Side-chain changes in a minibinder against a Paenibacillus LytTR-type domain

The surface covered by the binder ran from a largely hydrophobic patch, across a loop with exposed backbone, to the polar start of a helix. It belonged to an HTH LytTR-type domain-containing protein from Paenibacillus, and the binder was a helical design of 91 residues. All structures and outcomes here were computed, not measured.

Target sequence: MLDLKIPCTTLTHMDAVISLNQVLYISLAYQKKVPKIIMQTALDEYVSKITGSLESLEILFAQFGFMRVDSGVMVNLHHFSHFEKDGYSQLFCFAGSDKKVVCSRAGYAKVKHAIENTT

Starting binder: MSEEVIALIVEVMELIQYMLEPGSDKEEEEAVYERMKEMVKSMSKEDVEEAVAFLRQDARNIRKEGVDEEAADAFEEVAKLIEKIYKEKNQ

Here is the predicted structure of the unmutated complex.
């Protein structure tokens, strides 16, 4: 299985290197008007030391199982557990974690289709 | 996209983060730059061209978002720098 090491900092501002294969989802956040790429694992949240558009990161990380489910969030399909309905929203739920990501309507359709086409 | 191309692009994304971050560690920025340079020297022409095209497309994507012209400029400048490094390796 392909893997990529991502340089990051922890929430306590310590340097770390994480495996992209352990990342459940990636989101965009703004810190002091600067966009930051946030990497979520089962246990922790990391601020990546890389930058770029989510459009480009989606292309770059697609072969690692990432797919965008909303304008600011992409999920790792390798960690998919199930969808959970919350009112009119569909939540992408992860194996081995209580973290959940709200899918846009278009994102849900795209991700559901991708999951159904894998064994 | 090959692992070598992906690795170079990720290294560039790290370099650019250091370039843009106020008060960033200049020693670490230089270390990242030197690693990027060594990667380019070991890559095929086809792989370098693929990475450069990707970085230029990322600059266009960033400009389309409309908020971070400095980041877009940095991606373009590093793409040009990579082309220069590749050309000079044949000397």
């Amino acid at each position: 299985m392909l893997d990529l090491k991502i340089p990051c900092t922890t929430l306590t501002h310590m340097d770390a290197v994480i495996s992209l294969n352990q990342v459940l989802y990636i989101s965009l956040a703004y810190q002091k008007k600067v966009p930051k790429i946030i990497m979520q694992t089962a246990l922790d949240e990391y601020v990546s030391k890389i930058t770029g558009s989510l459009e480009s990161l989606e292309i770059l990380f697609a072969q690692f199982g990432f797919m965008r489910v909303d304008s600011g969030v992409m999920v790792n399909l390798h960690h998919f557990s199930h969808f959970e309905k919350d009112g009119y929203s569909q939540l992408f739920c992860f194996a081995g974690s209580d973290k959940k990501v709200v899918c846009s309507r278009a994102g849900y359709a795209k991700v559901k289709h991708a999951i159904e086409n894998t064994t | 996209m090959s692992e070598e191309v992906i690795a170079l692009i990720v290294e560039v994304m790290e370099l650019i983060q250091y370039m843009l971050e106020p008060g960033s560690d200049k020693e670490e920025e230089e270390a990242v730059y030197e690693r990027m340079k060594e990667m380019v020297k070991s890559m095929s022409k086809e792989d370098v061209e693929e990475a450069v095209a990707f970085l230029r497309q990322d600059a266009r994507n960033i400009r389309k978002e409309g908020v971070d012209e400095e980041a877009a400029d940095a991606f373009e400048e590093v793409a040009k720098l990579i082309e220069k490094i590749y050309k000079e390796k044949n000397q």

Each step changed the best design so far and was compared with it.

Following E14D/D68E, the binder was predicted to bind much less tightly. E14, in its first helix, had rested on target P7, which the shorter aspartate hardly reached. E68 met target P35, but binder M13, I16 and Q17 lost contacts with target T51, suggesting a less well seated helix.

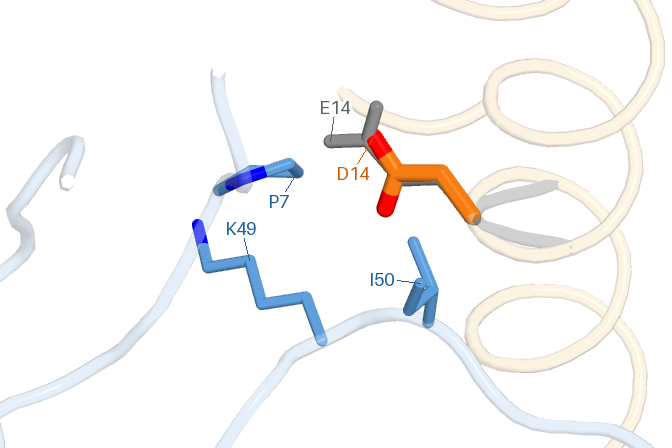
E14D beside target P7, K49 and I50, with the old side chain gray, the new one orange and target residues blue. In every panel, a dashed line is a polar contact in that particular model; the discussion ignores those that don't recur across predictions.

The next change was I6Y/E21Q, and the predicted hold was looser. Tyrosine touched target L4, L60, Q63 and F64, just as isoleucine had, while neutral Q21 gave up a salt bridge to target K36. Either the added bulk or the missing charge could have been responsible.

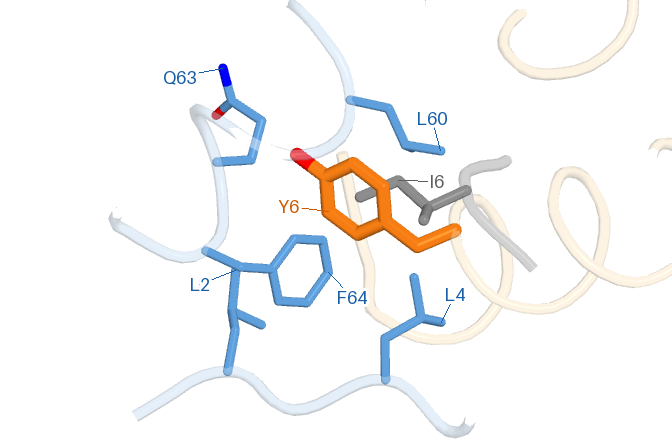
I6Y among target L4, L60, Q63 and F64.

In the M13T/Y18D variant, the modelled hold was much weaker. M13 had lain against target I50, T51, L57 and L60. Threonine fell short of the leucines and lost the backbone hydrogen bond to target T51, probably leaving a hydrophobic hollow underfilled. D18 did not replace the tyrosine's hydrogen bond to target K49.

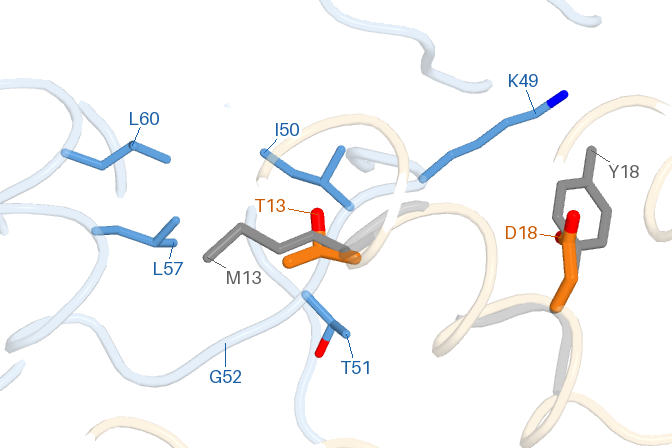
M13T/Y18D with target K49, I50, T51, L57 and L60.

I6Y/N61W was a large predicted loss for binding. N61, in the binder's third helix, had touched target E55 and hydrogen-bonded to target S56. A bulky tryptophan may suit that polar spot poorly, but the variant could not be placed reliably, so its contacts offered no explanation.

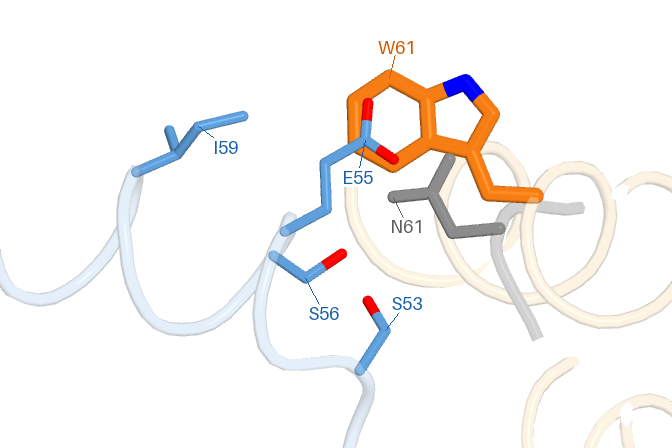
N61W laid onto the earlier pose, near target S53, E55, S56 and I59.

When Q17S/V67L was modelled, the complex was stabilized. Q17 had lain against target K49 and T51, whereas serine sat against I50 and T51. In a binder loop, V67 had only grazed target Y30, and the longer leucine reached both that ring and target P35. Binder E65 also gained a hydrogen bond to the backbone of target L54. A closer fit at either changed site may have helped, and both changes were carried forward.

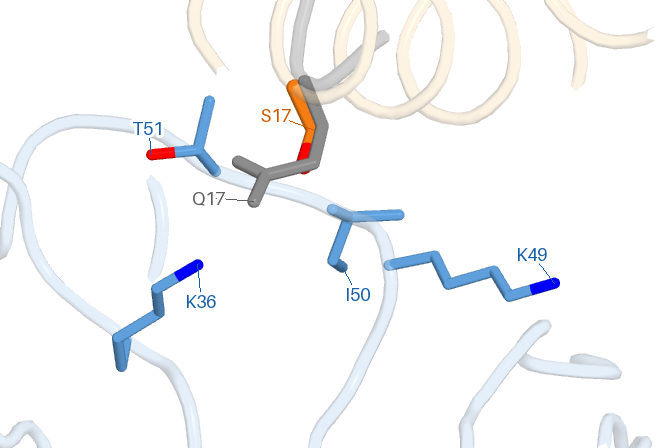
Q17S beside target K36, K49, I50 and T51.

The M13A/K64E variant, modelled with the target, appeared to be a much weaker binder. Of the methionine's target partners, alanine kept only I50, again suggesting unfilled space. K64E turned a salt bridge with target E55 into a close pairing of negative charges.

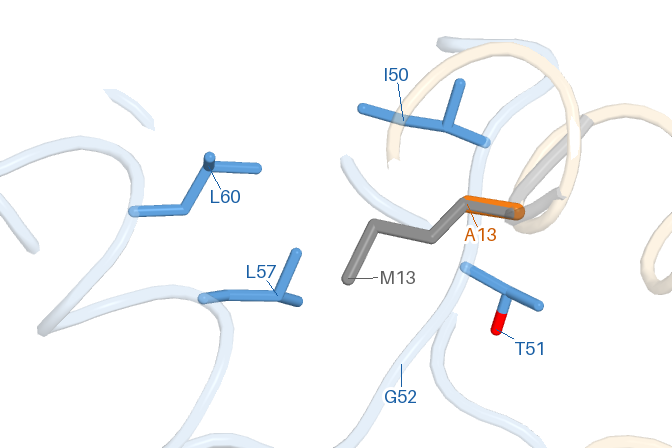
M13A with target I50, T51, L57 and L60.

After S17D/D58N, predicted binding was far weaker. N58 preserved the aspartate's hydrogen bonds to target S53 and S56, though without its charge. D17 lost the serine's contact with target I50 and T51, and binder I16 also left T51. A carboxylate may be hard to bury against that loop, but the step did not separate the two changes.

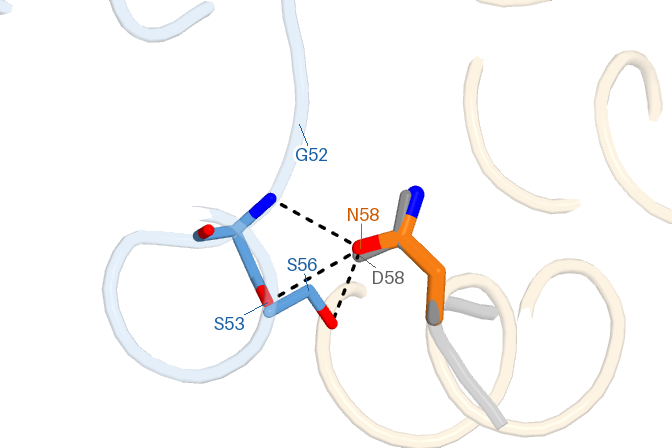
D58N with target G52, S53 and S56.

With E14D/L67Q, the computed hold became much looser. Aspartate again fell short of target P7, and Q67 kept target P35 but lost Y30. Both changes plausibly cost nonpolar contact with a ring.

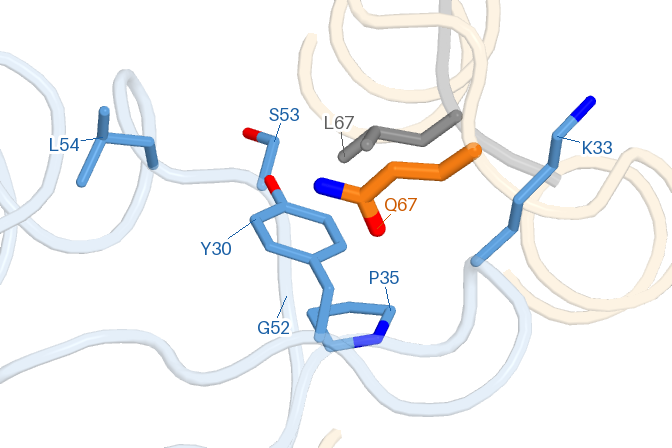
L67Q near target Y30, K33 and P35.

In the I6P/L20A variant, the predicted hold was stronger. Proline stayed against target L4 and F64 but no longer reached L60, which binder F54 now touched. Binder M1 met target Q63, and binder V10 met target P7, although M13 lost its backbone hydrogen bond to target T51. Position 20 had no lasting contact before or after. Proline is often tolerated near the start of a helix and may have let this one resettle, but its share of the gain was not isolated. Both changes were kept.

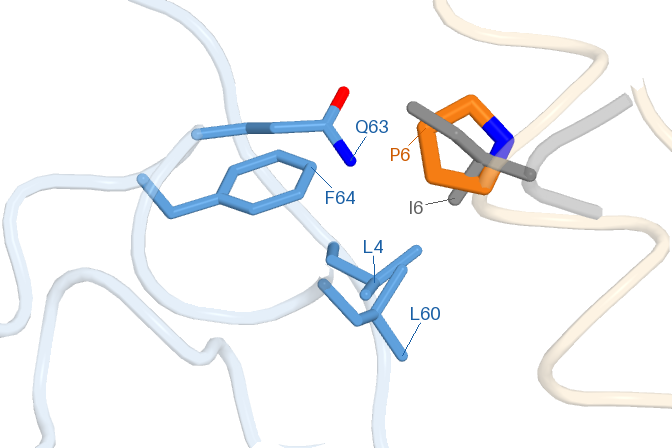
I6P among target L4, L60, Q63 and F64.

D58S/E65A was computed to be a large loss for binding. D58 had hydrogen-bonded to target S53 and S56, and E65 to the backbone of target L54 and E55. The smaller residues scarcely touched the target, and the binder adopted a different pose. Carboxylates suit the free backbone NH groups at the start of a helix, so this pair had probably helped to anchor it.

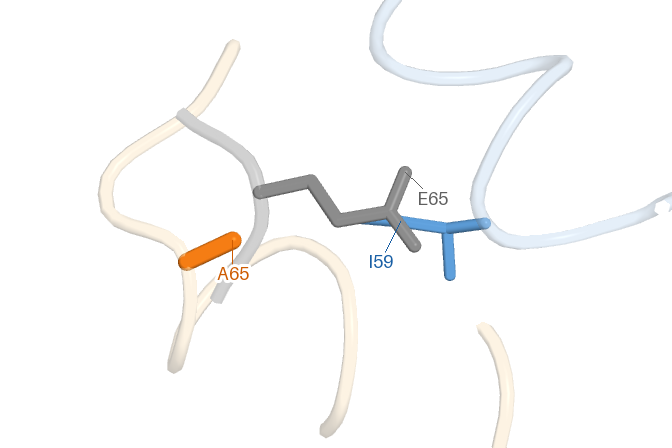
E65A near target I59, with the old binder laid onto the new pose.

When G66Q/D68A was modelled, the stability of the complex was about the same, and the changes were not kept. Position 66 still only brushed target K33. Position 68 bonded to that lysine from backbone to backbone, which alanine could do as well as aspartate.

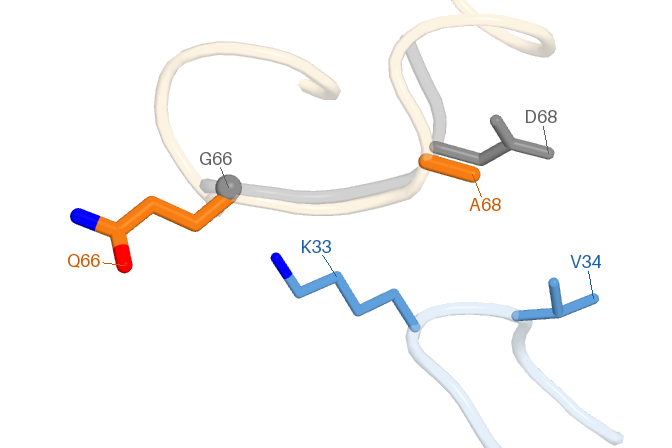
G66Q/D68A beside target K33 and V34.

The P6L/L67V variant looked like a much weaker binder in the model. L6 reached target L60, but the contacts of binder M1 with target Q63 and binder V10 with target P7 disappeared. V67 hardly touched target Y30, where leucine had covered both Y30 and K33. The backbone bond from M13 to target T51 returned, evidently without making up the difference.

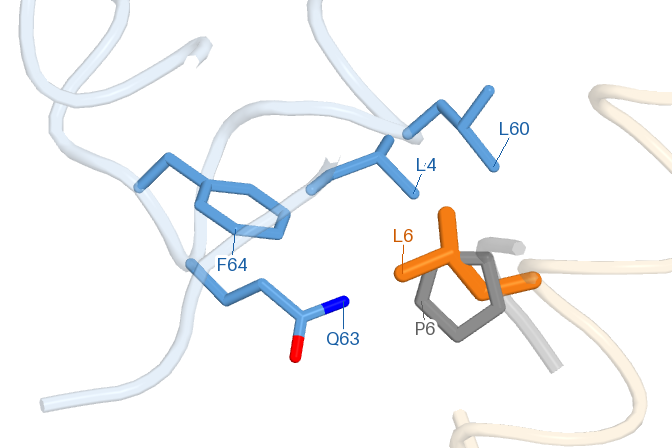
P6L among target L4, L60, Q63 and F64.

Following E14A/D58E, the binder was expected to bind far less tightly. Alanine all but lost target P7, and binder V10 left it too. E58 retained the hydrogen bonds to target S53 and S56 but no longer nestled against S56, so side-chain length may have mattered even with the charge preserved.

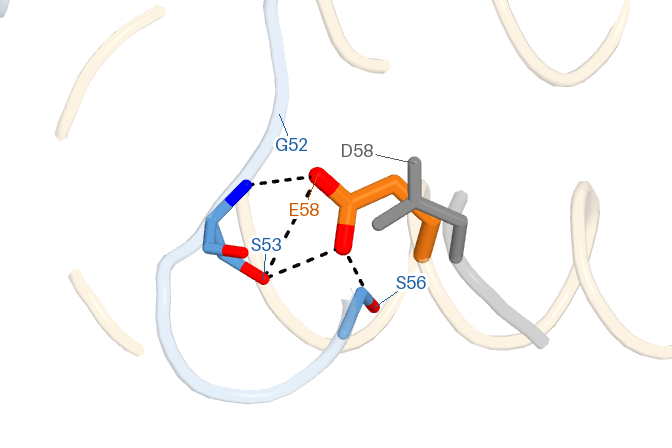
D58E with target G52, S53 and S56.

For A7D/E28A, the predicted hold was neither appreciably tighter nor looser, and neither change was kept. Position 7 remained at the fringe of target L4. A28 removed a negative charge near target D15, suggesting that this repulsion had cost little.

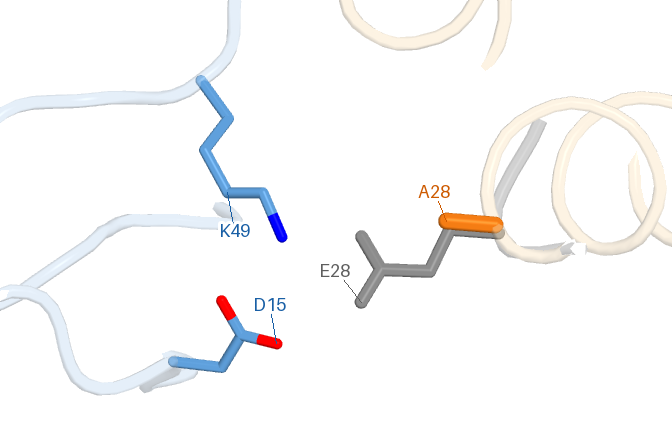
E28A near target D15 and K49.

In the Y18W/D68S variant, the computed hold was weaker. Tryptophan, lacking the tyrosine hydroxyl, lost the hydrogen bond to target K49, and S68 lost the backbone bond to target K33. Since alanine had been tolerated at 68, Y18W seemed the likelier cause.

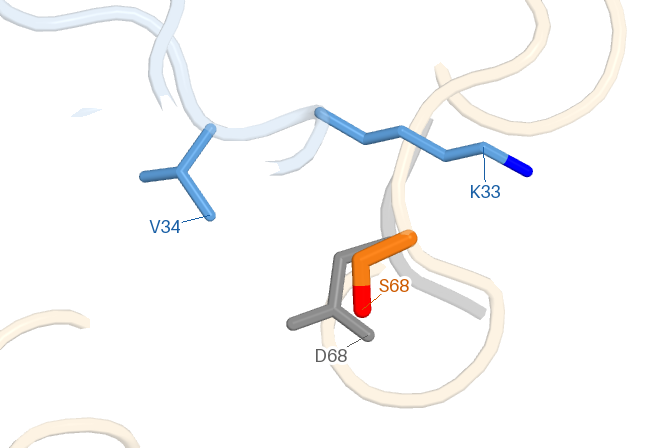
D68S beside target K33 and V34.

E3D/F75L was a large loss for predicted binding. D3 drew back from target L2. F75, in the binder's fourth helix, had covered target T51 and G52, where leucine made no lasting contact. Glycine leaves the backbone open to a flat ring, which a smaller, branched side chain probably could not replace.

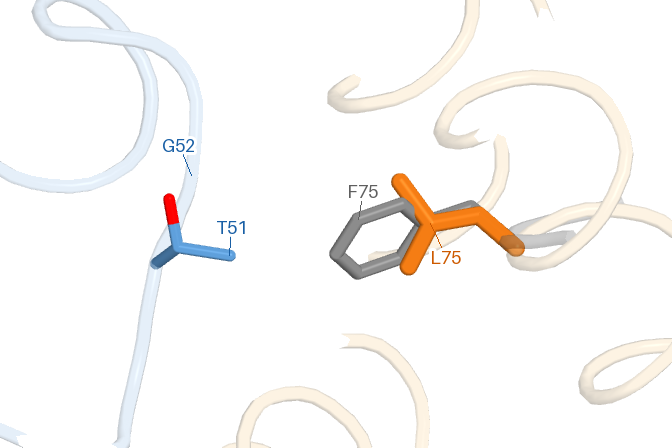
F75L with target T51 and G52.

When E3S/D68S was modelled, the complex was essentially unaffected, and the changes were not kept. S3 lost target L2, while S68 this time retained the backbone bond to target K33. This tolerance pointed to F75L and Y18W as the main causes of the two preceding losses.

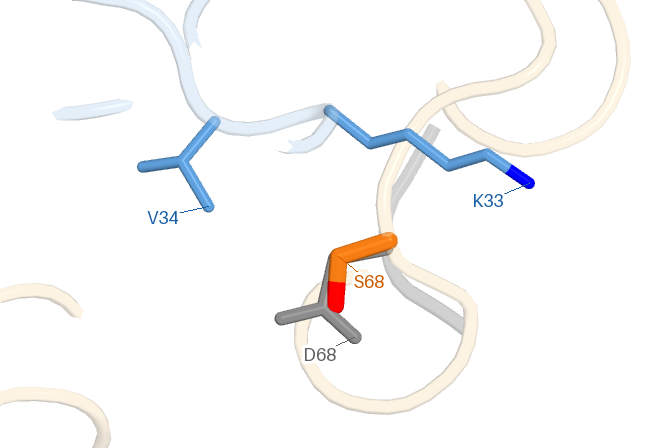
D68S near target K33 and V34.

The best design overall carried I6P/Q17S/L20A/V67L. It was predicted to bind far better than the start, with a confidently modelled interface.

Final binder: MSEEVPALIVEVMELISYMAEPGSDKEEEEAVYERMKEMVKSMSKEDVEEAVAFLRQDARNIRKEGLDEEAADAFEEVAKLIEKIYKEKNQ

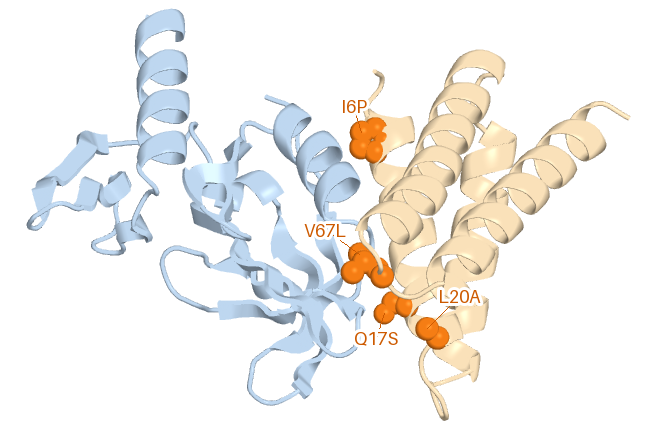
The final complex, with the target pale blue, the binder pale orange and the side chains that differ from the start as orange spheres.

The predictions favored a hydrophobic centre on the binder: a long M13 reaching target I50, L57 and L60, and an aromatic F75 over target T51 and G52. Binder I9, V10, I16 and F54 added packing but were never varied. At the start of the target helix, from S53 to S56, the favored partners were the acidic D58 and E65, the polar N61, and a positive K64 opposite target E55. Around the rim, the better designs had E14 long enough to reach target P7, Y18 hydrogen-bonding to target K49 and L67 against target Y30, along with a compact P6 and a small, neutral S17.

Because changes came in pairs, these single-position preferences remained inferences. The predictions disfavored variants that shortened binder positions 13, 14, 67 or 75, put an acid at 17 or 64, placed large rings at 6 or 61, or replaced Y18 or D58, even with similar residues. Binder positions 3, 7, 28, 66 and 68 appeared to leave the most freedom.